Changing a minibinder against UPF0102 protein CLV89_10665

The target was UPF0102 protein CLV89_10665 from Alphaproteobacteria.

Target sequence: MGQGGSERGRRAHIAGAAAEDVAIRAYLDRGYTLAETRWRCPHGEIDLILRNGAQVIFAEVKSSATRDKAAARITAGQMQRVMASASVFLDGEPQGQLTDVRLDVVLVWGVGEVEILENAYGHG

Starting minibinder sequence: MIKLLKEKKEKDYLGNPVYQKKYKVRDLKSGKEAFVNAMIFFSDKGLIVMLQNIAPKGKGEDLEVVFFEPDLDSFDDEEIKKKVKESALKFLRR

Predicted starting complex, target first:
């Protein structure tokens, strides 16, 4: 049994803009419409903003090689910063701060697997 | 003065309850008002209340996020309301 360089670099997985595109498609397939991507304000950046009628969904995309590794990237701190940024966006909505909102985390792993975690406020 | 404007009970992805409550708080002494978005949810450390206080500041908005962990297995509406008012008034008076 020879020794050799049997270990390779990390397994390839979808990430970055490609992971965001997968997440967007998942929402569109469920009847949501896209409002913004990588939306910035003085309080931070939100990966995706979507609409379902008058409801606005703020979504953060977490990608990794596996579902469990993607889920491990959820942090309470990031979700809190998203909510601060969200209030700036809501000033432009017809119902303002009374707009029905939802905060989601989207897990993307492997070569395009996706799961939407609704109302993901405190798990991280 | 504090007024509940809207509330909603939902579930997170694990089935735990999540409550959203939206308040308006007016400081009757100054006439200033704040909007408060309150999120109440369970974490692995128990019940968490996140308050997002929002008020006008010049041509923009002033914003503050405050957390507290009530000493309860579940929330008490009047305790939450008292904390919201206290937090918002402190925010408006700074």
């Amino acid at each position: 049994m020879g020794q050799g360089g049997s270990e390779r670099g990390r397994r390839a997985h979808i990430a970055g803009a490609a992971a965001e595109d997968v997440a967007i498609r998942a929402y569109l397939d469920r009847g949501y419409t896209l409002a913004e991507t990588r939306w910035r304000c003085p309080h931070g950046e939100i990966d995706l903003i979507l609409r379902n009628g008058a409801q606005v969904i703020f979504a953060e995309v977490k990608s990794s090689a596996t579902r469990d590794k993607a889920a491990a990237r959820i942090t309470a701190g990031q979700m809190q910063r998203v909510m601060a940024s969200a209030s700036v966006f809501l000033d432009g909505e017809p119902q303002g701060q009374l707009t029905d909102v939802r905060l989601d985390v989207v897990l993307v792993w492997g070569v395009g697997e996706v799961e939407i975690l609704e109302n993901a406020y405190g798990h991280g | 003065m504090i007024k509940l404007l809207k509330e909603k009970k939902e579930k997170d992805y694990l089935g735990n309850p999540v409550y959203q409550k939206k308040y308006k708080v007016r400081d009757l002494k100054s006439g200033k008002e704040a909007f408060v978005n309150a999120m109440i949810f369970f974490s692995d450390k128990g019940l968490i209340v996140m308050l997002q206080n929002i008020a006008p500041k010049g041509k923009g908005e002033d914003l503050e996020v405050v957390f507290f962990e009530p000493d309860l297995d579940s929330f008490d509406d009047e305790e939450i309301k008292k904390k919201v008012k206290e937090s918002a008034l402190k925010f408006l008076r700074r």

Every structure and binding effect described here was computed, not measured.

The first design, L14V+V18I+F35Y+E61D, was predicted to be far worse at holding the target than the start, which remained the running best. Binder Val18 had rested against target Tyr121, and binder Phe35 against target Gln97 and Leu98, while binder Leu14 had no regular partner. Aspartate at binder position 61 kept the negative charge that had sat near target Asp91. These conservative changes left no reliable binding arrangement, and none could be blamed individually.

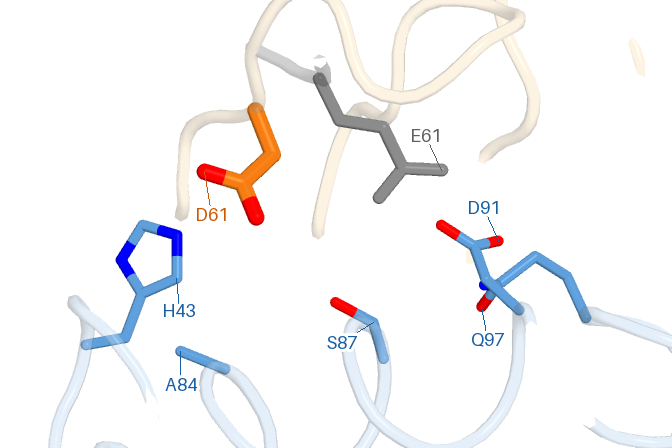
E61D laid onto the earlier pose, with the old side chain gray, the new one orange, and target residues including Ser87 and Asp91 blue. Dashes in these pictures mark polar contacts in a single prediction; the discussion ignores those that don't recur across predictions.

Following I48T, predicted binding was enhanced, and this design became the running best. Binder position 48, on the fourth strand, made no lasting contact with the target as either isoleucine or the smaller, more polar threonine, so the contacts did not explain the gain.

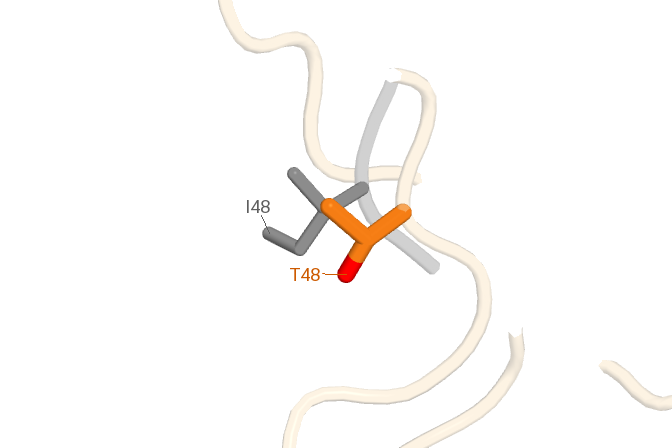
I48T, with no target residue near enough to be drawn.

With Y13K+E61K, modelled binding deteriorated versus the running best. Tyr13, in a binder loop, had lain against target Leu117, Ala120 and His123, hydrogen bonding to His123 and, backbone to backbone, to Glu118. Lysine kept only Leu117 and added a salt bridge to target Glu115. Binder position 61 exchanged a hydrogen bond to target Ser87 for a salt bridge to Asp91. The new charge pairs apparently did not repay what was lost.

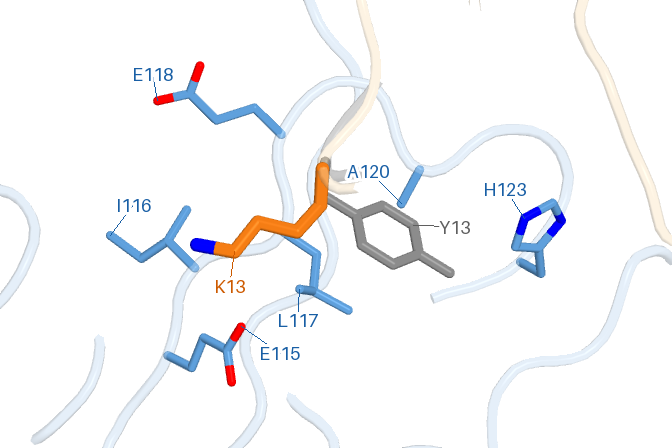
Y13K with target Glu115, Leu117, Glu118, Ala120 and His123.

Under K6N+E10H, computed affinity moved sharply downward, and the binder could not be placed with confidence. On its first strand, Lys6 had hydrogen bonded to the backbone of target Leu98, and Glu10 to target Asn119. Asparagine may have been too short to replace the lysine, although the histidine could equally have been responsible.

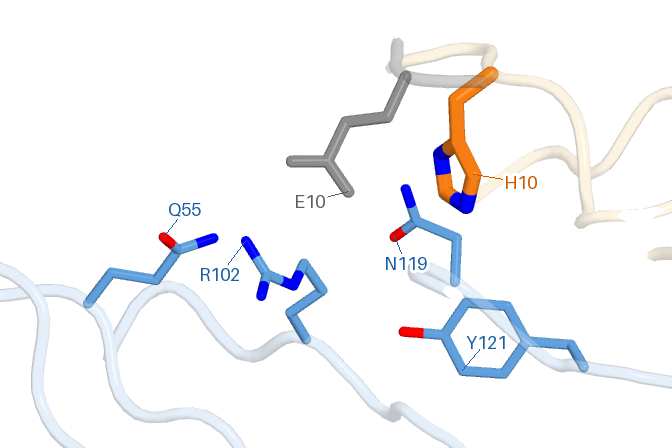
E10H with target Gln55, Arg102, Asn119 and Tyr121.

K6E+K8D+N37I+S43T seemed to diminish predicted affinity greatly, leaving no dependable model of the complex. Binder Lys8 had formed a salt bridge with target Asp100, so making both it and Lys6 acidic plausibly replaced attraction with repulsion. Binder Asn37 had no consistent contact and binder Ser43 only grazed target Gly122, but their changes could not be ruled out.

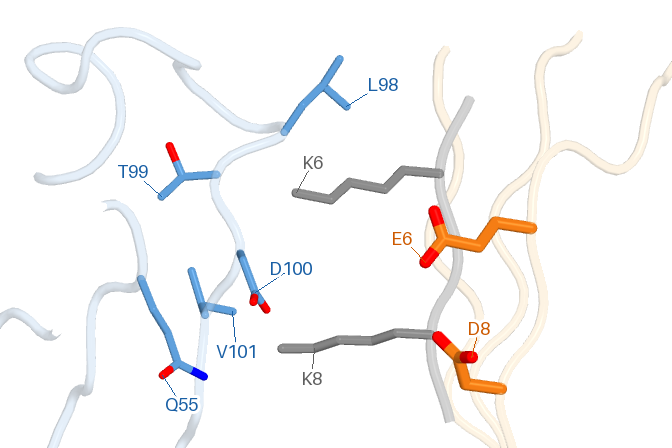
K6E+K8D with target Leu98, Thr99, Asp100 and Val101.

According to the prediction, Y13V+Q20F+M39A+M50H made the binder much worse at holding the target, with no convincing placement. Besides removing the loop tyrosine, it took away the hydrogen bond from binder Gln20 to the backbone of target Val101 and replaced the methionines covering target Met83. Losing polar and nonpolar contacts together was probably too much.

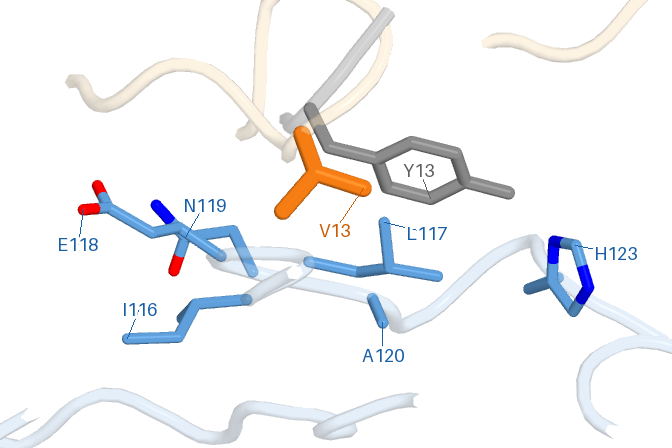
Y13V laid onto the earlier pose, with target Leu117, Glu118, Ala120 and His123.

Following Y13W, binding was computed to be reduced. Tryptophan still met target Leu117, Ala120 and His123, but the hydrogen bonds to His123 and the Glu118 backbone disappeared. The bulkier ring, which lacks tyrosine's hydroxyl, may have seated the binder loop less comfortably.

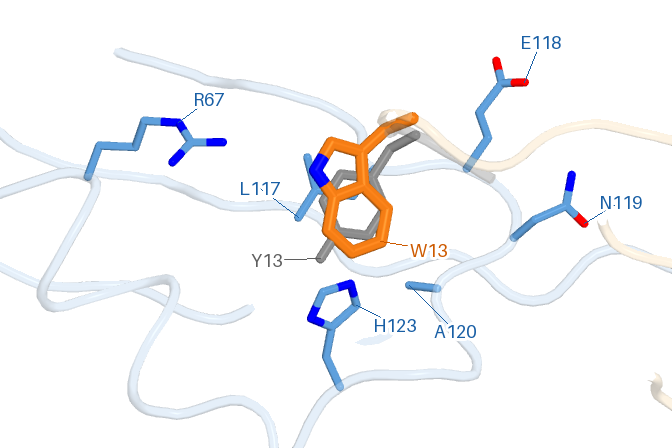
Y13W with target Leu117, Glu118, Ala120 and His123.

With K22R, predicted binding deteriorated steeply versus the running best. Lys22, on the binder's second strand, had touched target Gln97 and Leu98 and hydrogen bonded to the Gln97 backbone. Arginine bonded instead to the backbone of target Leu98 and Thr99. The binder shifted, and its Lys8 no longer lay against target Asp100. Since the charge was unchanged, the size and shape of the side chain's tip probably mattered.

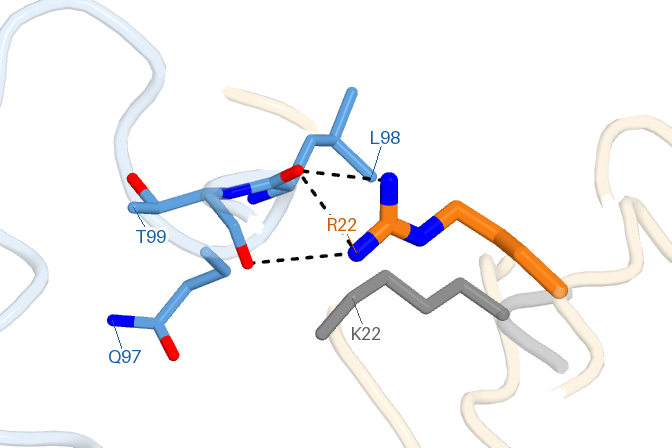
K22R with target Gln97, Leu98 and Thr99.

Under K11T+D12H+F41A+S43Y, expected affinity fell a long way. Binder Thr11 preserved a backbone hydrogen bond to target Asn119, and binder His12 and Tyr43 gained hydrogen bonds to the backbone of target Tyr121. However, alanine removed the binder ring that had covered target Tyr121 and Gly122, and the binder moved. The added polar contacts may have been a poor substitute for that packing.

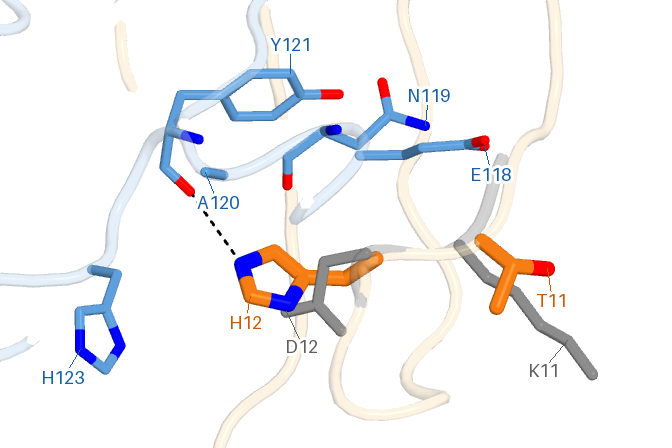
K11T+D12H with target Asn119, Ala120 and Tyr121.

K6R+E10R appeared to diminish affinity severely in the model. Binder Arg6 kept the hydrogen bond to the backbone of target Leu98. Binder Arg10 replaced a like-charge encounter with target Asp100 with a salt bridge, but gave up the hydrogen bond to target Asn119. That trade looked reasonable, and the contacts did not account for so large a drop.

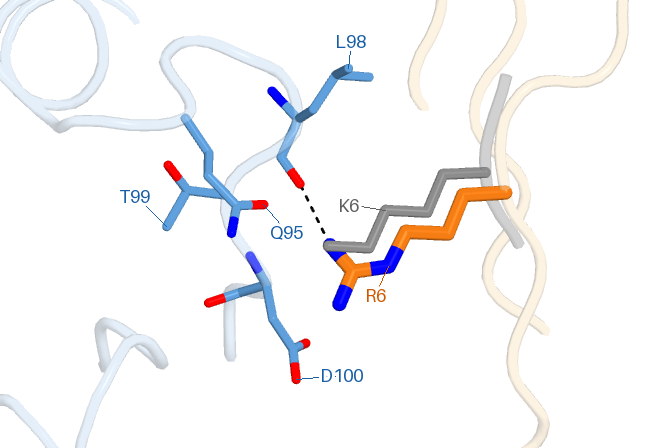
K6R with target Gln95, Leu98, Thr99 and Asp100.

M39T+F41K was predicted to leave the binder far worse at holding the target. On its third strand, Thr39 still touched target Tyr121 but did not reach Met83. Binder Lys41 hydrogen bonded to the backbone of target Tyr121 in place of phenylalanine's packing. As with the design containing F41A, this suggested a patch that preferred nonpolar cover.

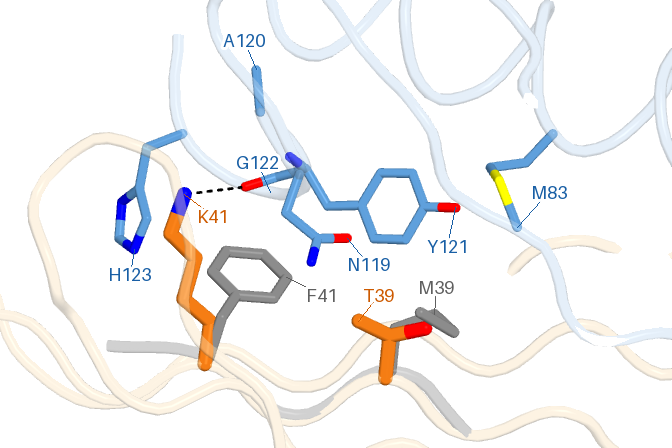
M39T+F41K with target Met83, Tyr121 and Gly122.

Following E61L+L63I, modelled binding was enhanced, and both changes joined I48T in the running best. On the binder's fifth strand, Leu61 gave up glutamate's hydrogen bond to target Ser87 and settled against target Asp91. Binder Ile63 met target His43 and Ala84, whereas leucine had met Gln80. Target Ser87 gained a hydrogen bond from binder Gln52 and contact with binder Ile54. Removing an acid near Asp91 and refitting against the target helix may both have helped.

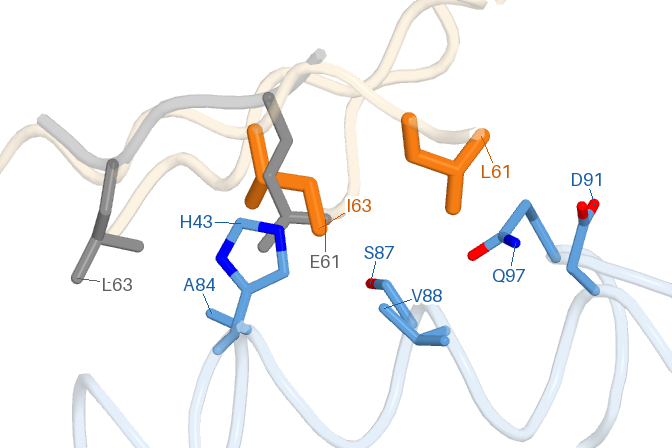
E61L+L63I, with the old binder laid onto the new pose, beside target His43, Ala84, Ser87 and Asp91.

With L5F+E10I+Y13M+M39I, computed binding deteriorated badly, and no trustworthy complex emerged. Binder Leu5 had touched target Leu98, binder Glu10 had bonded to target Asn119, and binder Tyr13 and Met39 had covered target Leu117, Ala120, Met83 and Tyr121. All the replacements were nonpolar, suggesting that greasiness alone could not stand in for fit.

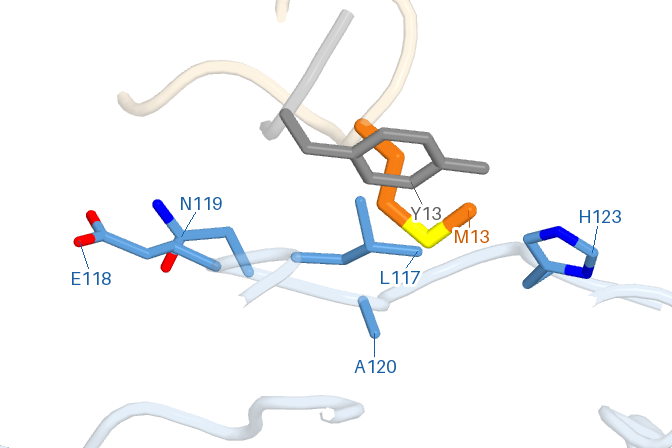
Y13M with target Leu117, Glu118, Ala120 and His123.

Under Q52G, predicted affinity moved downward. Gln52, on the binder's fourth strand, had leaned on target Met83 and hydrogen bonded to its backbone and to target Ser87. Glycine, having no side chain, hardly reached Met83, and the lost contacts were the likely cost in this setting.

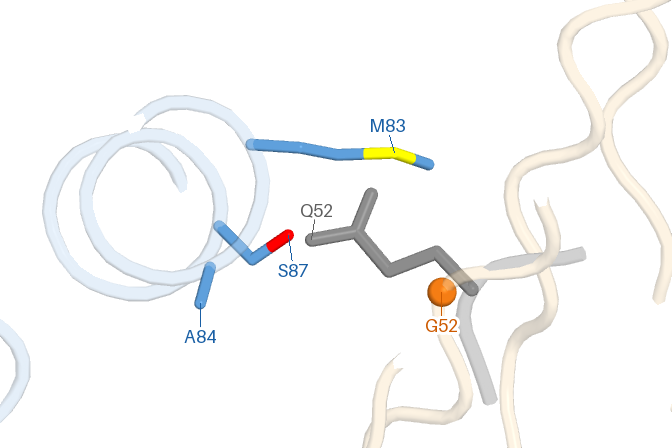
Q52G with target Met83, Ala84 and Ser87.

F67P seemed to leave modelled affinity about intact, and the running best stood. Binder Phe67 had rested on target Gln80, which proline only brushed. Elsewhere, packing on target Tyr121 gave way to contacts with target Leu103, Asn119 and His123. Either the ring contributed little or the rearrangement compensated.

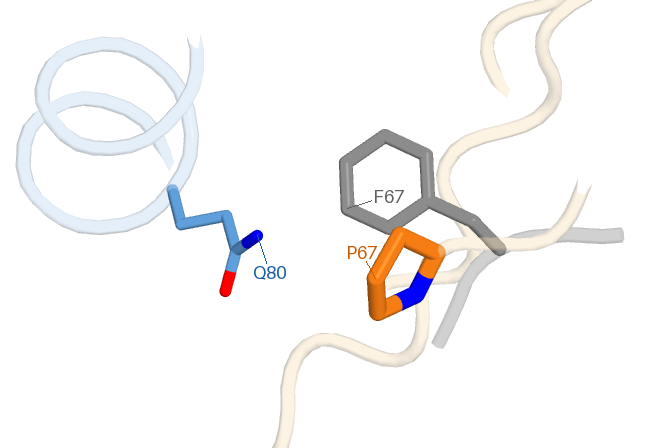
F67P with target Gln80.

According to the prediction, K11R+K22E+I63M+V65I made the binder much worse at holding the target, and its position became uncertain. Unlike binder Lys22, a glutamate side chain could not donate a hydrogen bond to the backbone of target Gln97. That was a plausible cause, but the design also altered binder Lys11 beside target Asn119, and the side chains facing target His43, Ala84 and Gln80.

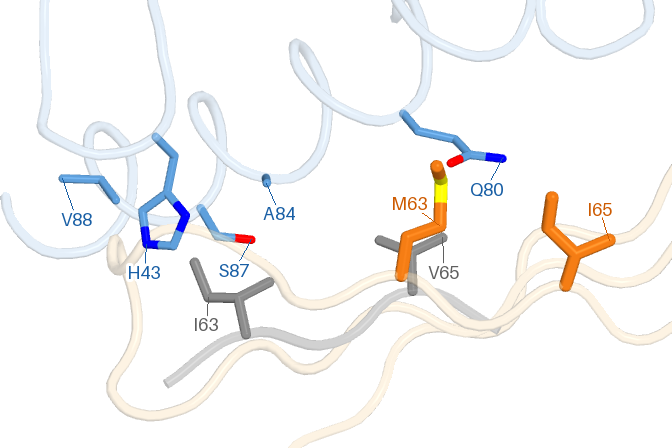
I63M+V65I laid onto the earlier pose, with target His43, Gln80 and Ala84.

Following Y13R, computed binding was essentially unaltered, and the change was not kept. Arginine stayed against target Leu117, but lost target Ala120 and the backbone bond to Glu118, and approached the like charge of target Arg67. The contacts did not explain this tolerance, which argued against that backbone bond being essential.

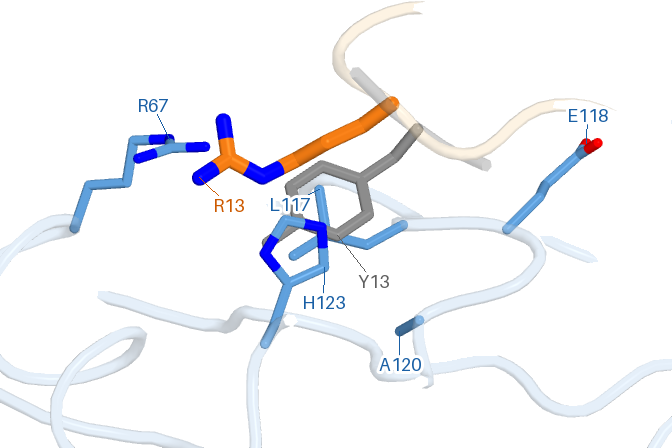
Y13R with target Arg67, Leu117, Glu118 and Ala120.

With F41P+I63D, predicted binding fell far below the running best, with no credible bound arrangement. Proline removed the binder's ring from target Tyr121 and Gly122 and may have distorted the third strand. Aspartate put a charge where isoleucine had fitted against target His43 and Ala84. Either could have been costly.

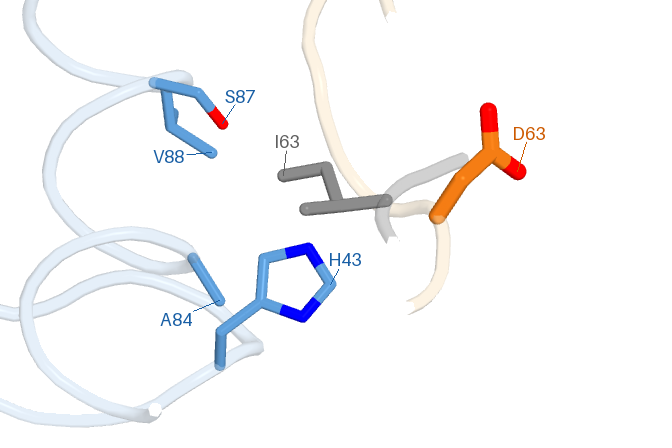
I63D with target His43, Ala84, Ser87 and Val88.

Under M39V+Q52G+P56K+F67P, expected affinity moved upward, and this design became the running best. Binder Pro56 had lacked a stable partner, whereas Lys56 formed a salt bridge with target Asp91. Binder Val39 kept target Tyr121 but released Met83, binder Gly52 lost glutamine's hydrogen bonds, and binder Pro67 lay against target Gln80. Binder Met50 and Val65 gained contacts with target Gln80 and Ala84, respectively. Since Q52G alone had been unfavorable and F67P neutral, the salt bridge was an attractive explanation, but P56K was never tested alone.

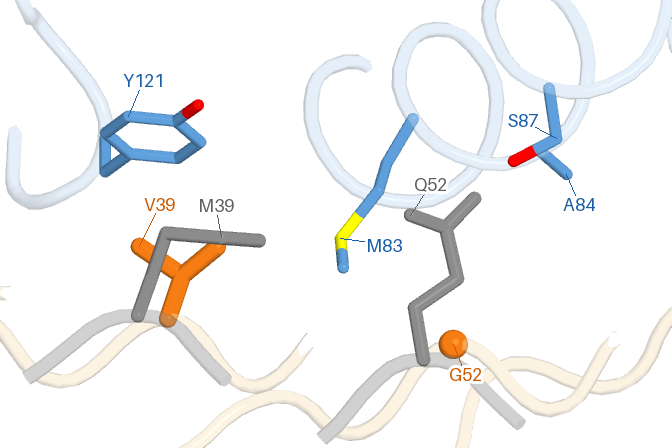
M39V+Q52G with target Met83, Ala84, Ser87 and Tyr121.

The best design overall carried M39V+I48T+Q52G+P56K+E61L+L63I+F67P. It was predicted to bind far better than the start, with a confidently modelled interface.

Final sequence: MIKLLKEKKEKDYLGNPVYQKKYKVRDLKSGKEAFVNAVIFFSDKGLTVMLGNIAKKGKGLDIEVVPFEPDLDSFDDEEIKKKVKESALKFLRR

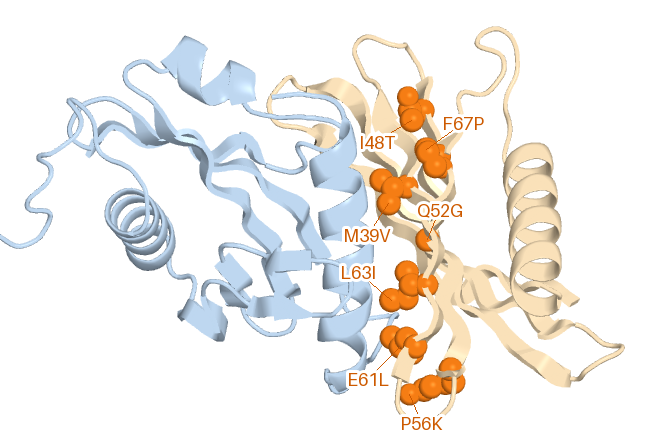
The whole final complex, with the target pale blue, the binder pale orange, and side chains that differ from the start as orange spheres.

Taken together, the predictions favored a binder that kept its polar contacts with the target loops: Lys6 and Lys22 reaching the backbone of target Leu98 and Gln97, Lys8 paired with target Asp100, and Glu10 bonded to target Asn119. Of these, only Lys22 was changed alone, and even arginine was a poor replacement. They also favored nonpolar cover for target Tyr121, from binder Phe41 and a methionine or valine at position 39. Against target Leu117, binder position 13 did well with tyrosine and tolerated arginine, but fared worse with tryptophan.

Along the target helix from Gln80 to Asp91, the favored binder offered nonpolar Met50, Leu61, Ile63 and Val65, with Lys56 beside target Asp91. Binder Thr48 helped without a direct contact, and position 67 did not need a ring. The predictions weighed against designs with acids at binder positions 6, 8, 22 or 63, against those lacking Phe41, and against removing Gln52 by itself, though most of those changes came in groups. New salt bridges and hydrogen bonds did not reliably pay when they displaced existing contacts.